User: An exposed tyrosine sits between the active-site cysteines of this glutaredoxin from Aeromonadaceae. What does an antibody Fv need to bind there?

Target: MSLPAVSDLNRLSLYMRPSCPYCVRVADFCGQAEIALENRNIAEGIHLEALMTGGGKRQVPCLQIIDDQGQSHWLYESLDIIGYLKQQFAI

Starting Fv: VH: QVQLVQSGAEVKKPGASVKVSCKASGYTYTLDSVNWMRQAPGQGLEWMGWIRARTDNITYADKFQGRVTFTLDTSISTAYMELSRLRSDDTAVYYCARMASFDFPEYSDKWGQGTLVTVSS VL: DVVMTQSPLSLPVTLGQPASISCRSSQSKKKKLKIKDLHWYLQKPGQSPQLLIYLISYRAWGVPDRFSGSGSGTDFTLKISRVEAEDVGVYYCMQDLEVPYTFGQGTKLEIK

Here is the predicted structure of the unmutated complex.
């Protein structure tokens, strides 16, 4: 697996729904870790379209990771998202 | 629908090793995350650890650290658990499971059928 | 390790009557178990475990609405409003807040 390394939160966006329990799991982790991710609610059509085009699955939570070349990488699964964030921000 | 199909029952002597396979079958499924559990006869469930290929995360429960190895061959959608230096209290049914951690669309776990490993002299 | 303690361990129930299963977590020295990382599994006789309830209160796909989960902090409850014959088996709570993930001892539900 070759997910890019990032050091800057402005390269990360969380695709989510507020009522999604696993999305809340990620948000709770982020709150405790003081990580402020940009949320993109897929109830908004532009975000759902971006998720489907880029990620390929209508499934949340999903983390968009923008690499050094501006290319997006899409990471599904709440536990994988939390694990990636721990690794990137030394938690 | 995806099914996880495990290798057959094994009988081993103390000190030996066992390798249990777990193959995902189904249309276009890619196996990238597996949990391993075991259940001794008449006992409850015990988590052994996971392999999560997407984030290069292999985690073993401390109890099994140094004796267990998880591998994943994505080209054949097959996960393996190898447990070494077997002893009689390793006799159990071993399960693989894909425990998804998402909630849209509808959430569903997938568990293998279990593999009985019997360790006896 | 977080210890999950279930009560009762044996639960005979009359068909059509309600059932309730309790699960209590020990606290981790590092973190309180107060977030939604609590799940319920059913293992029917001769079968692999199947997910019933995830994140305290959400039913897995295909689980009938007579099953409900609740709780907070360290105390959690699974309820069956009307027990049916296919509900027989061993119920496990499980936490995935901290490694190692741990299961309760199991509650054997049977029709009396």
């Amino acid at each position: 697996m070759s997910l890019p390394a990032v050091s800057d939160l402005n390269r990360l966006s969380l695709y989510m729904r507020p009522s999604c329990p696993y999305c809340v799991r990620v948000a709770d982790f982020c709150g405790q870790a003081e990580i402020a991710l940009e949320n993109r609610n897929i109830a908004e059509g532009i975000h759902l379209e971006a998720l489907m085009t880029g990620g390929g699955k209508r499934q949340v939570p999903c983390l968009q990771i923008i690499d050094d070349q501006g290319q997006s990488h899409w990471l599904y699964e709440s536990l994988d998202i939390i694990g990636y964030l721990k690794q990137q921000f030394a938690i | 629908q995806v099914q996880l199909v495990q290798s057959g029952a094994e009988v081993k002597k103390p000190g030996a090793s066992v390798k249990v396979s777990c193959k995902a079958s189904g249309y276009t499924y890619t196996l990238d995350s597996v949990n391993w559990m075991r259940q001794a006869p008449g006992q409850g469930l015990e988590w052994m650890g996971w392999i999560r290929a997407r984030t290069d995360n292999i985690t073993y429960a401390d109890k099994f650290q140094g004796r267990v190895t998880f591998t994943l061959d994505t080209s054949i959608s097959t996960a393996y658990m190898e447990l070494s230096r077997l002893r009689s209290d390793d006799t159990a049914v071993y399960y693989c499971a894909r425990m998804a951690s998402f909630d849209f669309p509808e959430y569903s776990d997938k568990w293998g059928q279990g593999t009985l490993v019997t360790v006896s002299s | 390790d977080v210890v999950m303690t279930q009560s009762p361990l044996s639960l005979p129930v009359t068909l059509g009557q309600p059932a309730s299963i309790s699960c209590r977590s020990s606290q981790s020295k590092k973190k309180k178990l107060k977030i939604k990382d609590l799940h319920w599994y059913l293992q029917k006789p001769g079968q692999s475990p199947q997910l019933l309830i995830y994140l305290i209160s959400y039913r897995a796909w295909g689980v009938p609405d007579r099953f409900s989960g609740s709780g907070s902090g360290t105390d959690f409850t699974l309820k069956i409003s009307r027990v049916e014959a296919e509900d027989v088996g061993v119920y496990y709570c499980m936490q995935d807040l901290e490694v190692p993930y741990t299961f309760g001892q199991g509650t054997k539900l049977e029709i009396k």

Expert: Every structure and outcome here is a computed prediction, with no assay behind it. Numbering runs sequentially along each chain. Antibody residues are marked heavy or light, and the rest are the target's. Each mutant is compared with the parent sequence, the best design so far.

User: Heavy alanine 53, in CDR-H2, makes no lasting target contact. How does changing it to lysine affect the favourability of binding?

Expert: It is predicted to stay about the same. Lysine finds no steady partner either, so the parent sequence stands.

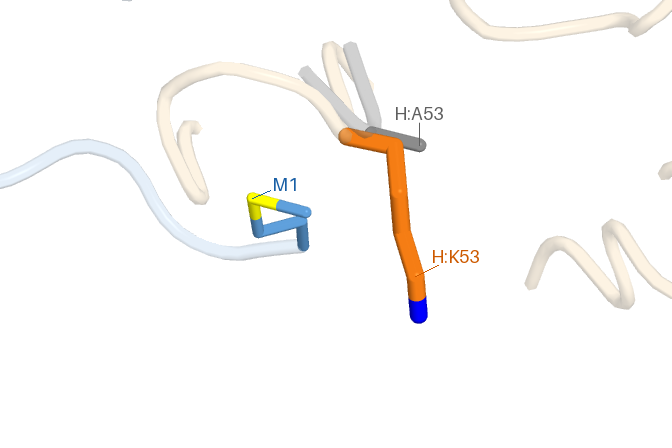
Heavy alanine 53 (gray) to lysine (orange), with target Met1 in blue. Here and below, any dashes link polar atoms that lie close in one sampled model; the discussion ignores those that don't recur across predictions.

User: Heavy Pro105, in CDR-H3, also lacks steady contacts. Does proline 105 to alanine at least match the parent sequence?

Expert: No, it is predicted to fall far short, with no reliable binding arrangement. Contacts don't explain this, though proline's rigid ring may hold the loop in shape.

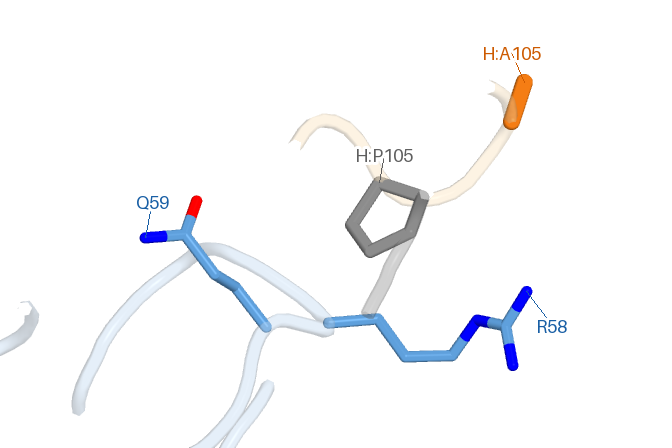
Heavy proline 105 to alanine, laid onto the earlier pose, with target Arg58 and Gln59.

User: Heavy Ser101 touches Tyr22 and Leu79 and hydrogen-bonds to Glu77 and Ser78. Should serine 101 to alanine leave binding intact?

Expert: Expect much worse binding, with no convincing complex. Alanine lacks the hydroxyl that bonds to Glu77, which probably also aligns the neighbouring backbone bonds.

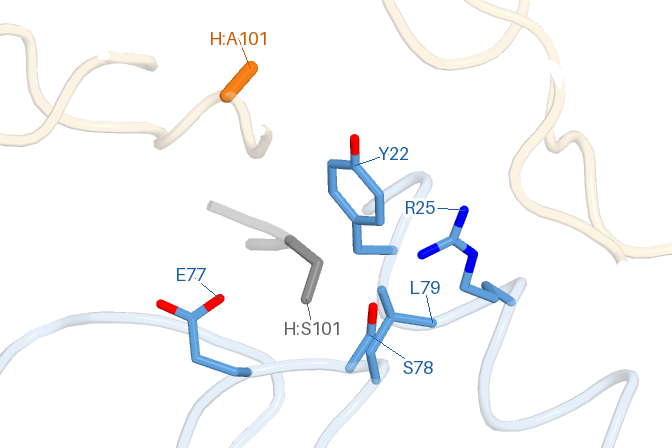
Heavy serine 101 to alanine, laid onto the earlier pose, with target Tyr22, Glu77, Ser78 and Leu79.

User: Heavy Asp103 rests against Pro21 and pairs backbones with Val60. Is aspartate 103 to leucine a gain, a loss or neutral?

Expert: A large predicted loss, leaving the Fv's placement uncertain. A greasy side chain may suit this spot beside exposed target backbone poorly.

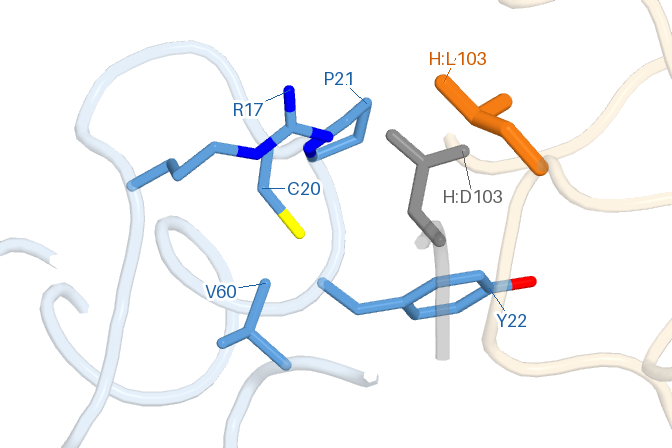
Heavy aspartate 103 to leucine, with target Arg17, Pro21 and Val60.

User: Heavy Arg54, in CDR-H2, lies against Leu75. What does arginine 54 to phenylalanine do to favourability?

Expert: Computed favourability drops sharply, and no dependable pose emerges. The position may need flexibility or positive charge near the target's acidic residues.

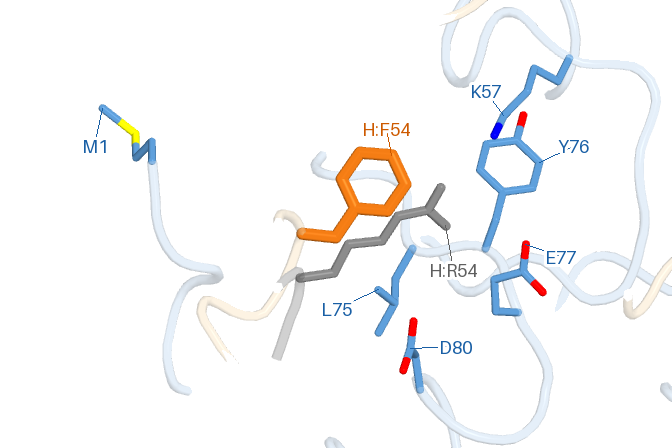
Heavy arginine 54 to phenylalanine, with target Leu75, Glu77 and Asp80.

User: Back at the contact with Pro21 and Val60, is heavy aspartate 103 to proline as good as the parent sequence?

Expert: No, modelled binding is far worse, without a settled pose. Proline has no backbone NH to donate, but leucine keeps one and fares badly too, suggesting that the carboxylate itself matters.

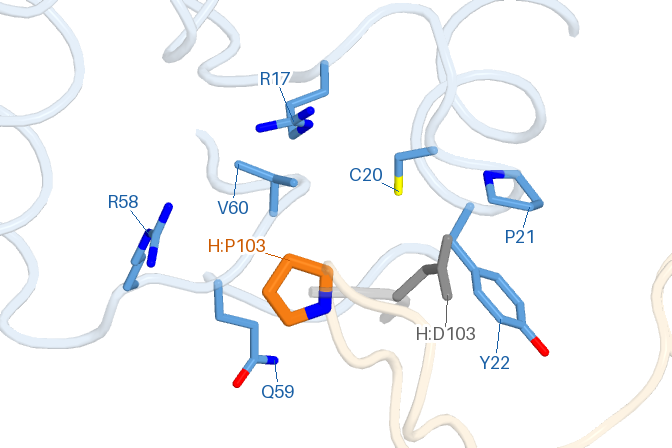
Heavy aspartate 103 to proline, with target Arg17, Pro21 and Val60.

User: Light Tyr54, a framework residue, meets the active-site Tyr22. Would tyrosine 54 to tryptophan alter binding?

Expert: Yes, much for the worse in the prediction, which yields no trustworthy complex. The larger ring may not fit there.

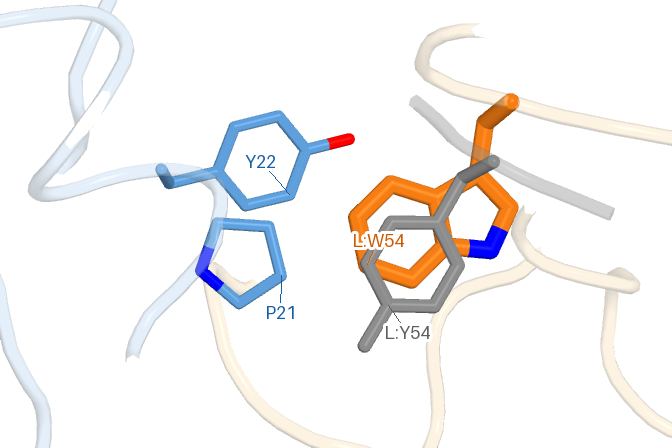
Light tyrosine 54 to tryptophan, with target Pro21 and Tyr22.

User: Heavy Thr55, in CDR-H2, touches Leu75, Asp80 and Tyr84. How would you label threonine 55 to isoleucine?

Expert: A large predicted gain, and it joins the parent sequence. Isoleucine lies against Asp80, Gly83 and Tyr84, while its backbone hydrogen-bonds to Gln87. Glycine leaves a hollow on a helix, which a bigger, more hydrophobic side chain probably fills better.

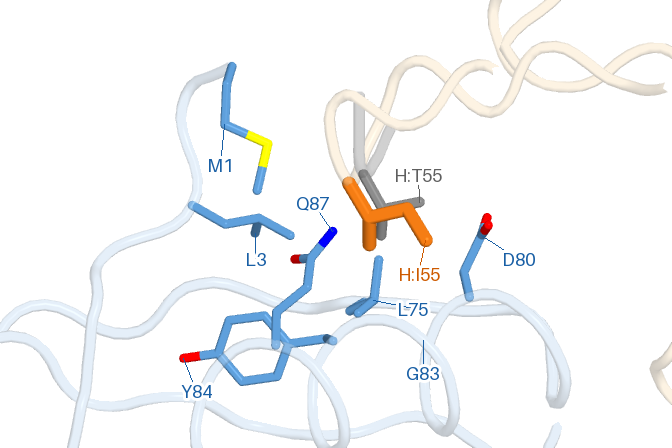
Heavy threonine 55 to isoleucine, with target Asp80, Gly83, Tyr84 and Gln87.

User: Heavy Asn57 grazes Gln87, and light Lys32, in CDR-L1, has no steady partner. How does favourability respond to heavy asparagine 57 to tyrosine plus light lysine 32 to aspartate?

Expert: It is predicted to go down, so neither is kept. The tyrosine still only brushes Gln87, and the aspartate scarcely reaches Gln32. Heavy Ile55 and Ser101 actually gain contact with Leu75 and Leu79 respectively, so the contacts don't explain the decline, and neither change can be singled out.

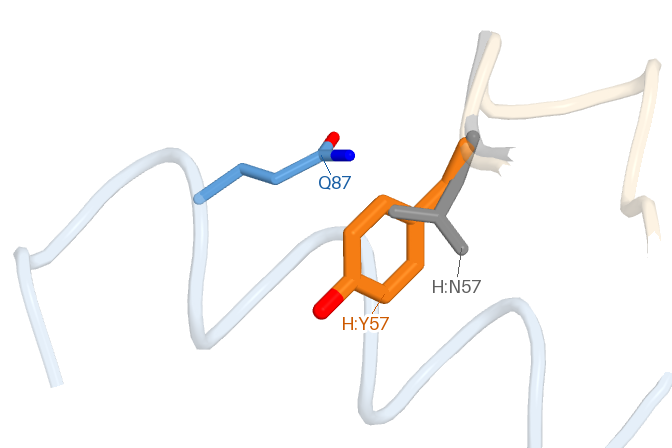
Heavy asparagine 57 to tyrosine, with target Gln87.

User: Light Leu33, in CDR-L1, leans on Gln32. Does leucine 33 to lysine clear the bar set by the parent sequence?

Expert: It roughly matches it in predicted binding, without replacing it. Lysine leans on Gln32 too, suggesting a tolerant, partly exposed position.

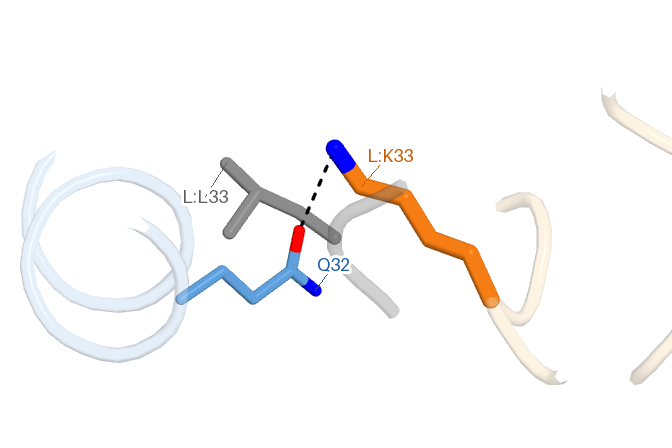
Light leucine 33 to lysine, the old binder laid onto the new pose, with target Gln32.

User: Heavy Phe102, in CDR-H3, sits against Gln59 and Glu77. Should I expect phenylalanine 102 to serine to change binding?

Expert: Expect better binding, and this change carries forward. Serine hydrogen-bonds to both residues, whose polar groups probably prefer a hydroxyl to a ring. Nearby, heavy Phe104 gains contact with Gln59, while Tyr22 gains a bond to the backbone of heavy Ala100 and loses touch with heavy Tyr107.

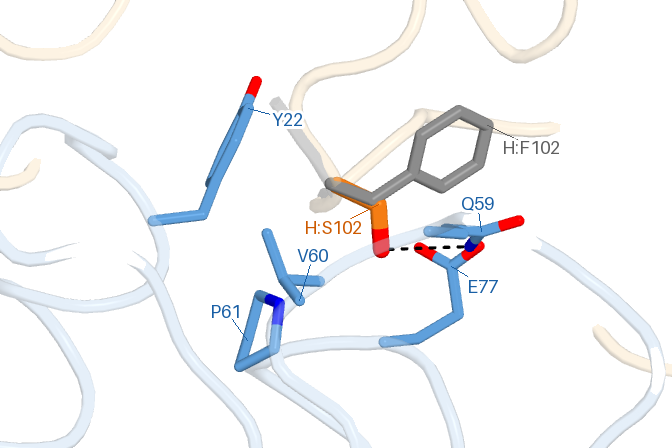
Heavy phenylalanine 102 to serine, with target Tyr22, Gln59 and Glu77.

User: Heavy Ile55 covers Asp80, Gly83 and Tyr84. Is isoleucine 55 to tyrosine a gain, a loss or neutral?

Expert: Neutral, as modelled, so isoleucine stays. The pose shifts, with tyrosine touching Leu3 and Leu75 and bonding to Trp74's backbone. Heavy Asp32 gains a salt bridge to Lys57, but some packing is lost, including heavy Arg52 against Leu79. These trades seem to cancel.

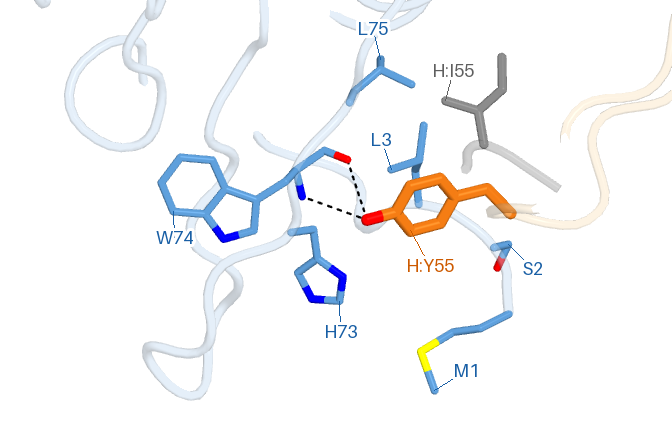
Heavy isoleucine 55 to tyrosine, the old binder laid onto the new pose, with target Leu3, Trp74 and Leu75.

User: Heavy Arg54 now touches Leu75 and bonds to Trp74's backbone. How does arginine 54 to lysine affect favourability?

Expert: Predicted favourability is essentially unaffected, and arginine remains. Lysine keeps the Leu75 contact without the bond, and heavy Arg52 leaves Leu79. Given phenylalanine's result, a flexible, positive side chain seems to matter more than that bond.

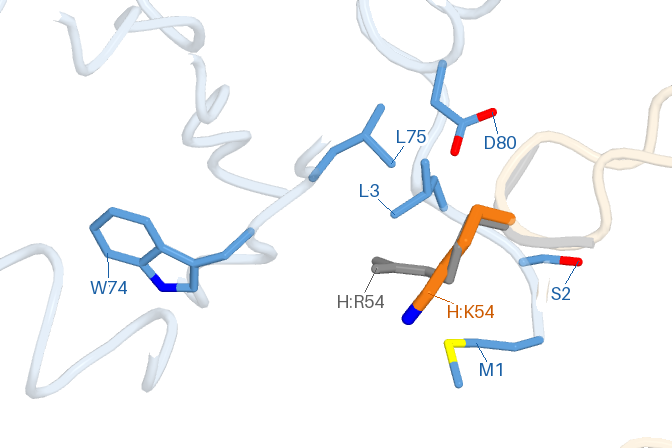
Heavy arginine 54 to lysine, with target Trp74, Leu75 and Asp80.

User: Light Asp37 forms a salt bridge with Arg25, and light Leu55, in CDR-L2, covers Pro21 and Tyr22. Does aspartate 37 to glycine with leucine 55 to valine measure up to the parent sequence?

Expert: No, expected binding falls far short, with no credible pose. Glycine cannot make the bridge and valine has less reach. Either or both could be responsible.

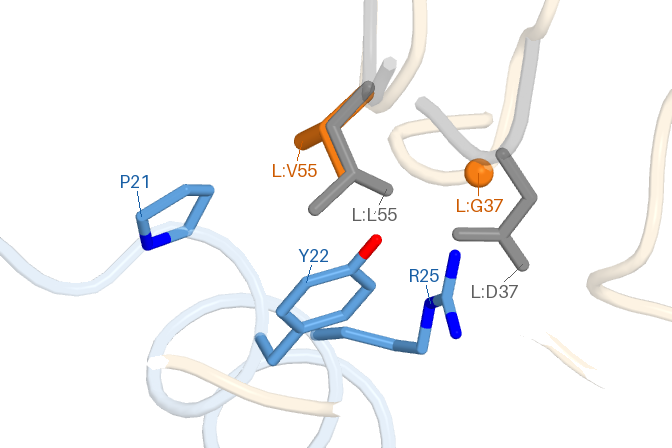
Light aspartate 37 to glycine and leucine 55 to valine, with target Pro21, Tyr22 and Arg25.

User: In CDR-H3, heavy Met99 has no stable contact, while heavy Phe104 touches Arg58 and Gln59. Would methionine 99 to glutamate with phenylalanine 104 to asparagine leave binding as it is?

Expert: Predicted binding improves, and both are kept. Glutamate rests against Leu79, and asparagine hydrogen-bonds to Gln59. Heavy Asp103 gains a bond to Val60's backbone, although heavy residues 100 to 102 lose some backbone bonds and heavy Asp32 nears the like-charged Asp80. A better polar match may outweigh those costs, but neither change alone can be credited.

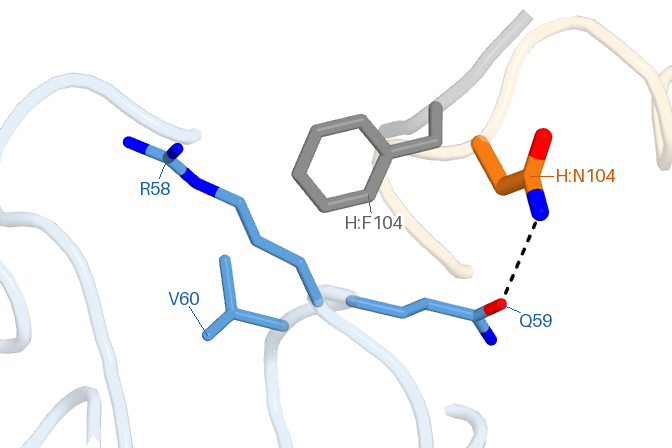
Heavy phenylalanine 104 to asparagine, with target Arg58, Gln59 and Val60.

User: Which design ranks highest overall?

Expert: The one combining heavy Ile55, Glu99, Ser102 and Asn104, predicted to bind far better than the start.

Its sequence: VH: QVQLVQSGAEVKKPGASVKVSCKASGYTYTLDSVNWMRQAPGQGLEWMGWIRARIDNITYADKFQGRVTFTLDTSISTAYMELSRLRSDDTAVYYCAREASSDNPEYSDKWGQGTLVTVSS VL: DVVMTQSPLSLPVTLGQPASISCRSSQSKKKKLKIKDLHWYLQKPGQSPQLLIYLISYRAWGVPDRFSGSGSGTDFTLKISRVEAEDVGVYYCMQDLEVPYTFGQGTKLEIK

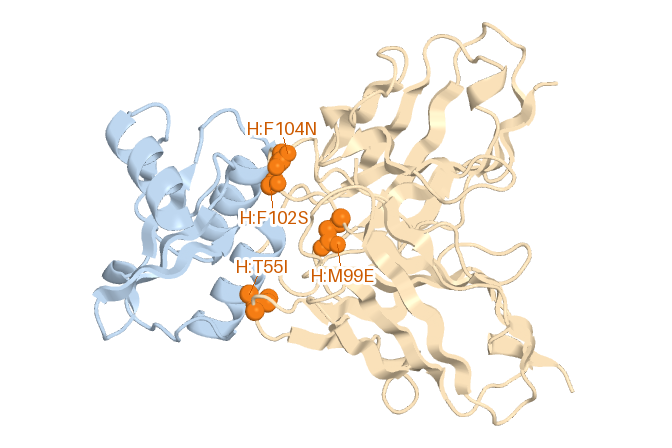
The final complex, target pale blue and binder pale orange, with changed side chains as orange spheres.

User: So what does this target want?

Expert: The predictions favour a polar CDR-H3. Heavy Ser101 offers Glu77 a hydroxyl, heavy Asp103 bonds to Val60's backbone and bridges to Arg17, and small hydrogen-bonding residues at heavy 102 and probably 104 meet Gln59. In CDR-H2, they favour hydrophobic bulk at heavy 55 and a flexible cation at heavy 54, with heavy Arg52 pairing with Asp80. Light Tyr54 and Leu55 cover the target's Pro21 and Tyr22, while light Asp37 and Asp96 balance its Arg25.

They disfavour nonpolar replacements at heavy 101 or 103, alanine for heavy Pro105, phenylalanine at heavy 54, tryptophan at light 54, and trimming light 37 and 55 together.